Redesigning an antibody against a Leptonema illini glyoxalase-family protein

The surface this antibody covers is a patch of beta strands rich in aromatic residues and methionines, bordered by a short helix and a loop carrying glutamates and a glutamine. It belongs to the glyoxalase/bleomycin resistance protein/dioxygenase of Leptonema illini.

Target sequence: MSEKRSFSPYLFFPGNAEEAFLFYKKAFGGEFSSVMRYKDLEGQEFPPDAVEKIMHISLPISEGLELMASDSIESMGPGLVVGNNFAVSIDVQSRKEADRLFEQLSSGGKVHSAMKEEFWGSYFGMLADRFGIQWMISSK

Starting Fv: VH: DVKLQESGGGLVQPGGSLKLSCAASGFDFSKYRMSWVRQTPEKRLEWVAYISPKGNKQYYPDTVKGRFTISRDNAKNTLYLQMNSLKEDTAMYYCARVGITPGPIVALDVWGAGTTVTVSS VL: DIQMTQSPSSLSASLGGKVTITCKASQDVRKILAWYQHKPGKGPRLLIHYAKTLQPGIPSRFSGSGSGRDYSFSISNLEPEDIATYYCLQLLKGMTFGGGTKLEIK

Modelled complex:
């Protein structure tokens, strides 16, 4: 009997997590499963620049994959550093869906590798979106 | 090791006063909201006080408001509860850390072992 | 104020068995709900936060579920060390504990 696990990318944004997740909702579809601002924890005091920001937001993408995020507020801790050593990889069911998703996520961002059939047999592309999140998209 | 240790409990007469202390170690105490929670003789848990990381905001339920004062000394990593005008306040008193982090983690994530206060005539 | 109704107040179960405890909130607590184990002479121990997320070091035989106003906590494959009182806590609006459930192993 195997034990069920869940695995979800947890993303950090410098104060624009809500804008980013509205963008992802448009690209992936669905509804947020949670939208929580720092001020929603009643009786907890937060700095003024944090109260309206996202403490936790969650967008289910598919069974077993959920995007999650919070705003990393400078007044509450160390600054956010955007790195290039991490990407979210997603497999979709068709080349048509892969092309659509790639086009939507890459809008305002940077294409690292356009969608094409790769030598290992997958239809594959790589991008950084306009929020600095790196994506790998593949299908058969 | 993250640890909280309460002290200062004891037997006190109705109308009396008592000051509890809680020593914190193993974490940056000054960055955490802290709370006092009590367990009544009926085994119910009740929140009785809360304090912001800087100590400048305090909150109390109506049952203790005006009688209890929570405070902290961040230089000494110590939390306090001044209890005055004691009446039906017999309980085990716990010091607890309020954990609020991404993930989200929102919980009283670290507790002490408690100190007993008995109000008896 | 948010009220938390925890059921049952006590229960008895066999070693290796499974038990389930429920908490119902008077209003939506948006999964800002934790479960605690409390043994005499010790402070409460956080088992689960955010309704279903296990704390590090907590065995997977402990589980939580629920959303909105309705939450459940289960222990499977009961062991002798599970004898304790269990509490839920909501932290969305202030702090409110459930009334507790005393678990005995027969």

All structures and outcomes here come from computer prediction, with nothing measured at the bench. Numbering is sequential along each chain. Antibody residues are marked heavy or light, and unmarked residues belong to the target.

At the start, heavy CDR3 reaches from Tyr10 and His56 on the strands to Leu41, Gln44 and Phe46 in the loop. Heavy CDR1 and CDR2 also meet that loop, light CDR3 holds Glu42, and light CDR1 lies over Met36.

The first mutant combines heavy Arg33 to Lys, heavy Tyr50 to Trp, heavy Ser52 to Arg and light Arg30 to His, and is predicted to be strongly deleterious. In the parent, heavy Arg33 and heavy Tyr50 hydrogen-bond to Gln44, heavy Ser52 grazes Glu45, and light Arg30 forms a salt bridge with Asp40. A shorter, mostly neutral histidine would struggle to keep that bridge, but the mutant has no reliable model and the blame cannot be divided.

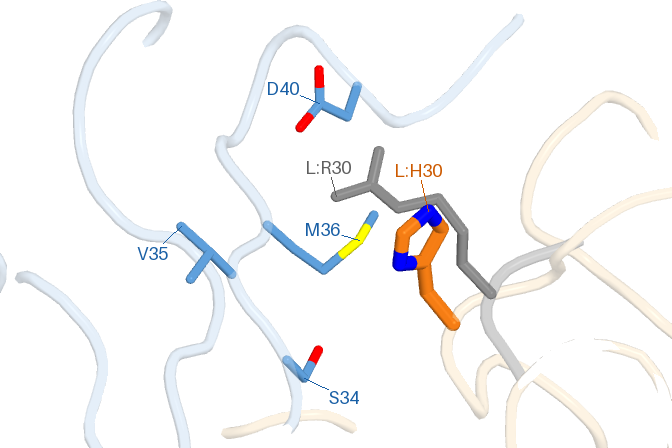
Light Arg30 to His beside Val35, Met36 and Asp40, with the old side chain gray, the new one orange and target residues blue. The close-ups each come from a single predicted structure, whose polar contacts are dashed; the discussion ignores those that don't recur across predictions.

Heavy Tyr50 to Phe, alone, comes out far behind in the prediction. It removes the hydroxyl available for bonding to Gln44. That bond may matter in this sequence context, though with no trustworthy placement of the antibody this is only an inference.

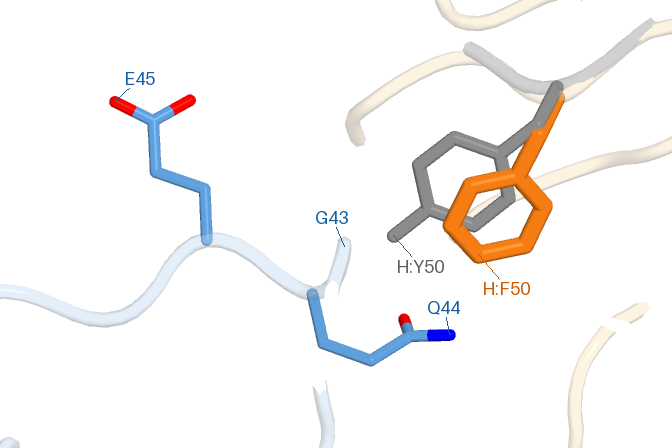
Heavy Tyr50 to Phe, laid onto the parent's pose, near Gly43, Gln44 and Glu45.

With heavy Pro102 to Tyr, computed binding goes down sharply. The proline only brushes Tyr10, Phe12 and Ser70, and the mutant yields no dependable complex, so the contacts do not explain the loss.

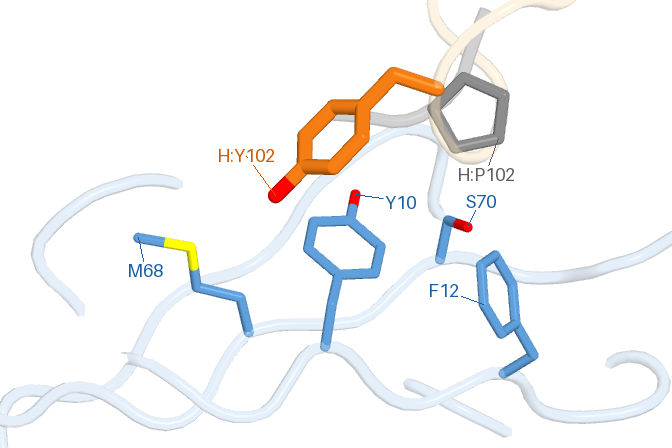
Heavy Pro102 to Tyr near Tyr10, Phe12, Met68 and Ser70.

Pairing heavy Gly103 to Ala with light Tyr50 to Phe is predicted to be deleterious. The glycine's backbone hydrogen bond to Tyr10 gives way to glancing contact with Phe12 and Ser70, while the light-chain ring still rests on His56. The antibody shifts, and heavy Tyr50 trades its bond to Gln44 for one to the Glu45 backbone. The added methyl may be the cause, but it is not tested alone.

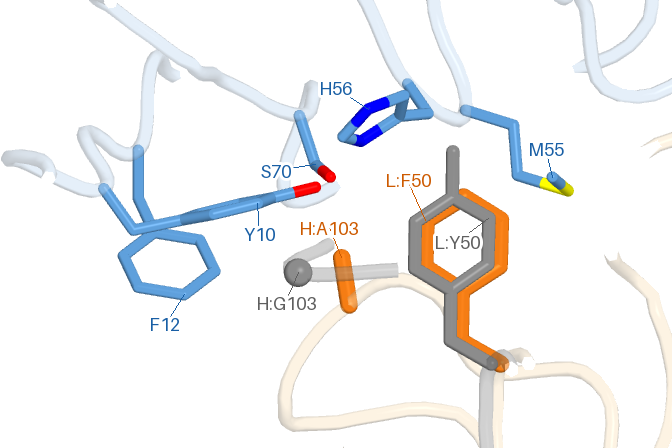
Heavy Gly103 to Ala and light Tyr50 to Phe near Tyr10, Phe12, His56 and Ser70, with the parent laid onto the new pose.

Heavy Pro104 to Ser plus heavy Val106 to Leu falls far behind in the prediction. The original residues sit against His56 and Leu41, respectively. Serine could loosen the CDR and leucine could crowd it, but there is no credible structure to check.

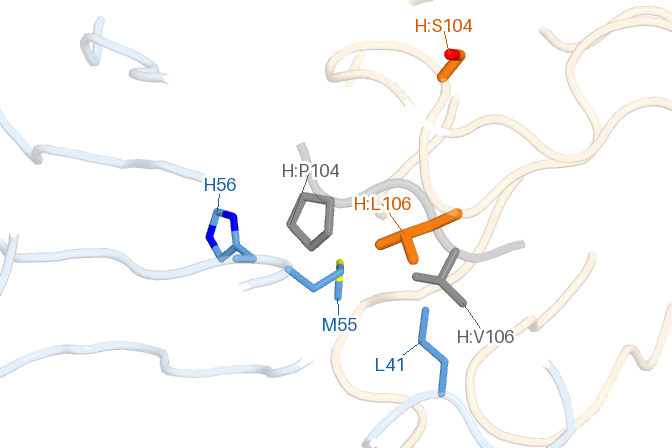
Heavy Pro104 to Ser and heavy Val106 to Leu near Leu41, Met55 and His56.

Heavy Lys57 to Arg is predicted to be neutral. Arginine lies more fully against Glu45 than lysine does, yet keeps the same charge and gains no salt bridge. The parent sequence remains the starting one.

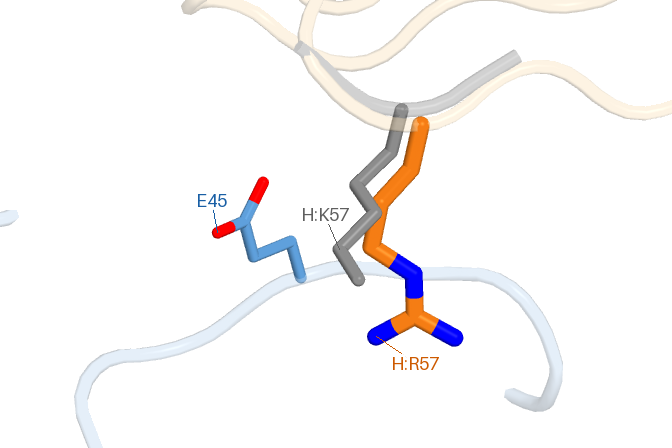
Heavy Lys57 to Arg beside Glu45.

Computed binding drops steeply when heavy Tyr50 to Gln accompanies light Ile32 to Pro. These remove an aromatic ring from Gln44 and a hydrophobic side chain from Met36 and Leu41. Either loss could contribute, and the antibody's position becomes uncertain.

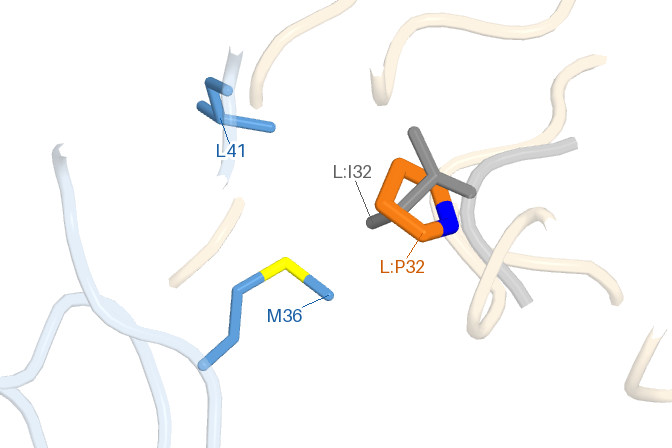
Light Ile32 to Pro near Met36 and Leu41.

Light Ile32 to Gly, by itself, is predicted to be strongly deleterious. No convincing complex emerges, but glycine has nothing to lay against Met36 and Leu41, which suggests that this greasy patch needs a nonpolar cover.

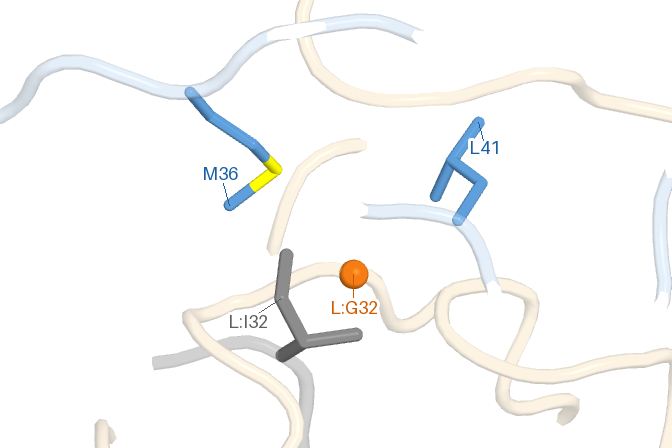
Light Ile32 to Gly near Met36 and Leu41.

Light Met95 to Arg comes out ahead in the prediction. Methionine makes no lasting contact, whereas arginine hydrogen-bonds to the Gly43 backbone. Light Gly94 also gains a backbone bond with Glu42, although heavy Arg33 loses its bond to Gln44. A long, positive hydrogen-bond donor plausibly suits this acidic loop. This mutant becomes the parent sequence.

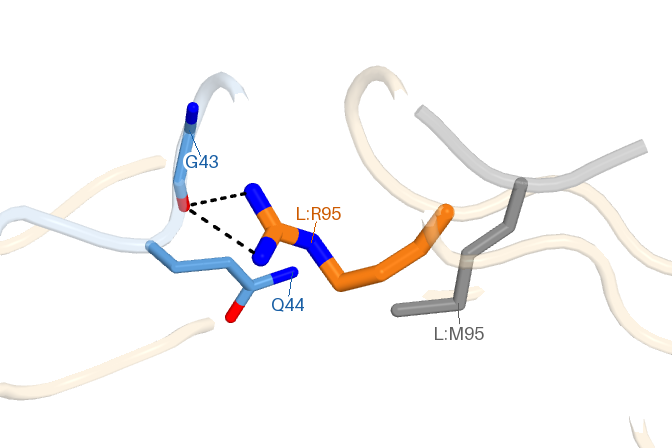
Light Met95 to Arg beside Gly43 and Gln44.

On this parent, heavy Pro102 to Tyr is predicted to be deleterious. Proline here packs against Phe12 and Ser70, and tyrosine keeps only Phe12. Heavy Ile100 leaves Gln44 and Phe46 for Met76, and heavy Arg33 loses its bond to the Glu45 backbone. Despite some new contacts, fitting the ring into this CDR seems to cost grip on the target loop.

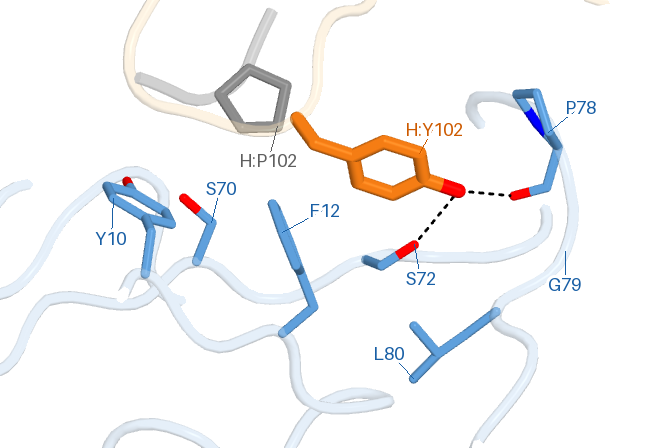
Heavy Pro102 to Tyr near Tyr10, Phe12, Ser70 and Ser72.

Heavy Tyr50 to Phe, heavy Tyr59 to His, light Thr53 to Arg and light Gly94 to Leu arrive together, and computed binding goes up. Heavy Phe50 gives up the hydrogen bond to Gln44 but packs against both Gln44 and Glu45. Heavy His59 settles onto Gly43 and Glu45, which the tyrosine only skimmed, and hydrogen-bonds to Glu45. Light Arg53 just reaches Met68, and light Leu94 keeps the backbone bond with Glu42. The histidine may compensate for the hydroxyl whose removal was costly earlier, though no mutant isolates it. All four substitutions pass into the parent sequence.

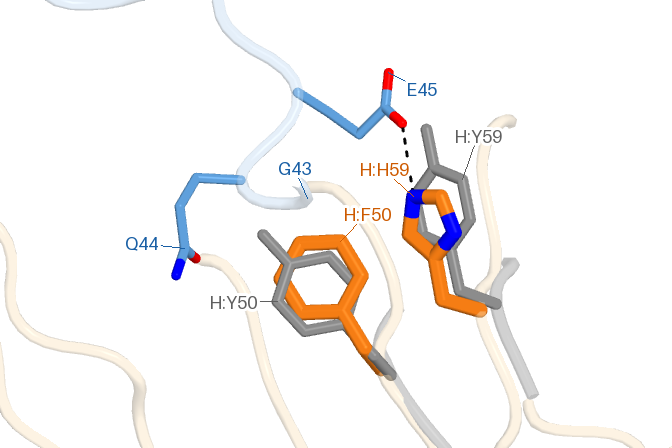
Heavy Tyr50 to Phe and heavy Tyr59 to His near Gly43, Gln44 and Glu45.

Heavy Arg33 to Pro, with the reversion heavy Phe50 to Tyr, comes out behind in the prediction. The arginine bonds to the backbone of Gln44 and Glu45 and leans on Gln44 and Phe46, while proline, which has no donor, makes no stable contact. The restored tyrosine bonds to the Glu45 backbone, but heavy His59 loses its packing on Glu45 and light Arg95 its bond to Gly43. Losing the arginine is a plausible, though unproven, cause.

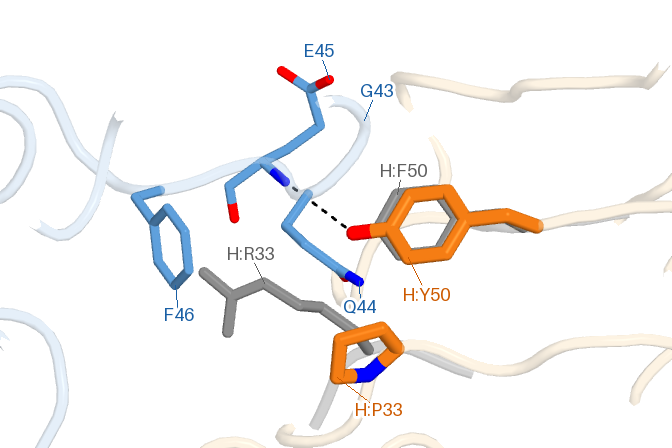
Heavy Arg33 to Pro and heavy Phe50 to Tyr beside Gly43 through Phe46.

Light Arg30 to Trp sends computed binding far down. Arginine bonds to the Val35 backbone, lies along Met36 and pairs with Asp40. The mutant cannot be placed reliably, but a bulky neutral ring is unlikely to reproduce that combination.

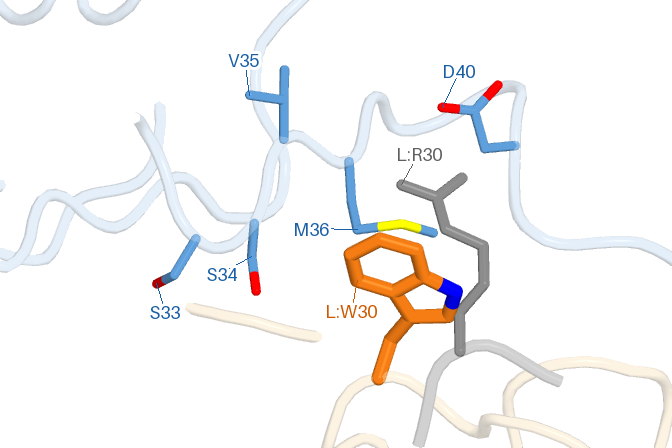
Light Arg30 to Trp near Val35, Met36 and Asp40.

Heavy Gly99 to His with heavy Pro102 to Tyr is predicted to be beneficial. Where proline rested on Tyr10 and Phe12, tyrosine now packs against Phe12, Ser70, Ser72 and Met76, and hydrogen-bonds to Ser72 and the Ile73 backbone. A ring with a polar tip seems well matched to this mixed surface. Heavy His99, like the glycine, has no persistent target contact. Since the tyrosine alone fell behind on earlier parents, the histidine may reshape the CDR to seat it, or the intervening substitutions may help. Both changes join the parent sequence.

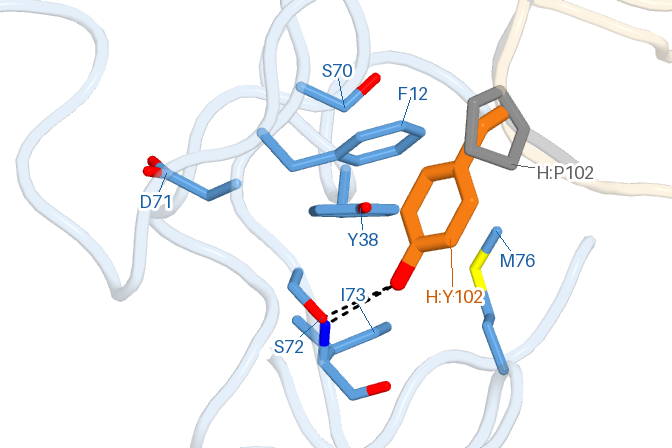
Heavy Pro102 to Tyr among Phe12, Ser70, Ser72, Ile73 and Met76.

Heavy Val98 to Leu leaves computed binding essentially unchanged. Either side chain only grazes Gln44, and a new backbone bond from light Leu94 to Gln44 brings no evident gain. The valine stays.

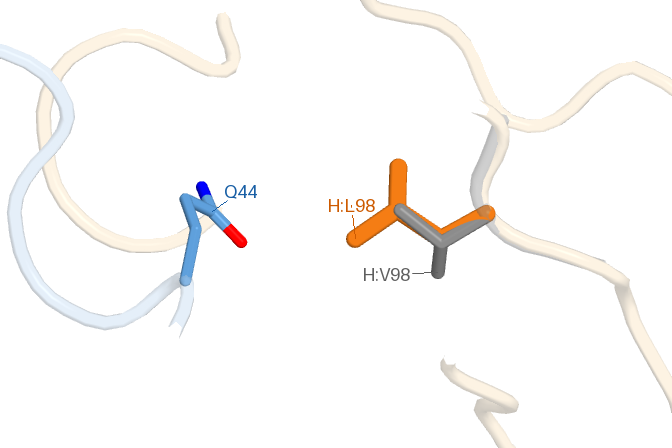
Heavy Val98 to Leu near Gln44.

The best design therefore carries heavy Tyr50 to Phe, heavy Tyr59 to His, heavy Gly99 to His, heavy Pro102 to Tyr, light Thr53 to Arg, light Gly94 to Leu and light Met95 to Arg. It comes out far ahead of the start in the prediction, with a confidently modelled interface.

Final Fv: VH: DVKLQESGGGLVQPGGSLKLSCAASGFDFSKYRMSWVRQTPEKRLEWVAFISPKGNKQHYPDTVKGRFTISRDNAKNTLYLQMNSLKEDTAMYYCARVHITYGPIVALDVWGAGTTVTVSS VL: DIQMTQSPSSLSASLGGKVTITCKASQDVRKILAWYQHKPGKGPRLLIHYAKRLQPGIPSRFSGSGSGRDYSFSISNLEPEDIATYYCLQLLKLRTFGGGTKLEIK

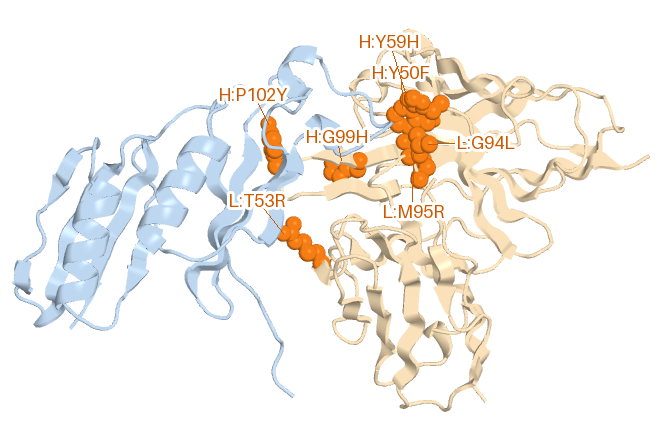
The final complex, with the target pale blue, the antibody pale orange and side chains that differ from the start as orange spheres.

The predictions favor a binder that surrounds the loop from Glu42 to Glu45 with hydrogen-bond donors and positive charge, supplied here by heavy Arg33, heavy His59, light Lys93 and light Arg95, while the light CDR3 backbone pairs with Glu42. They also favor light Arg30 at Asp40, and nonpolar cover for Met36, Leu41 and Phe46 from light Ile32, heavy Val106 and heavy Ile100. The aromatic heavy Phe50 and heavy Tyr102 are favored only in combination with other substitutions. They disfavor stripping the side chain from light Ile32 or replacing light Arg30 with a ring and, on the weaker evidence of combined mutants, disturbing heavy Arg33 or the compact heavy Gly103 and heavy Pro104 over Tyr10 and His56.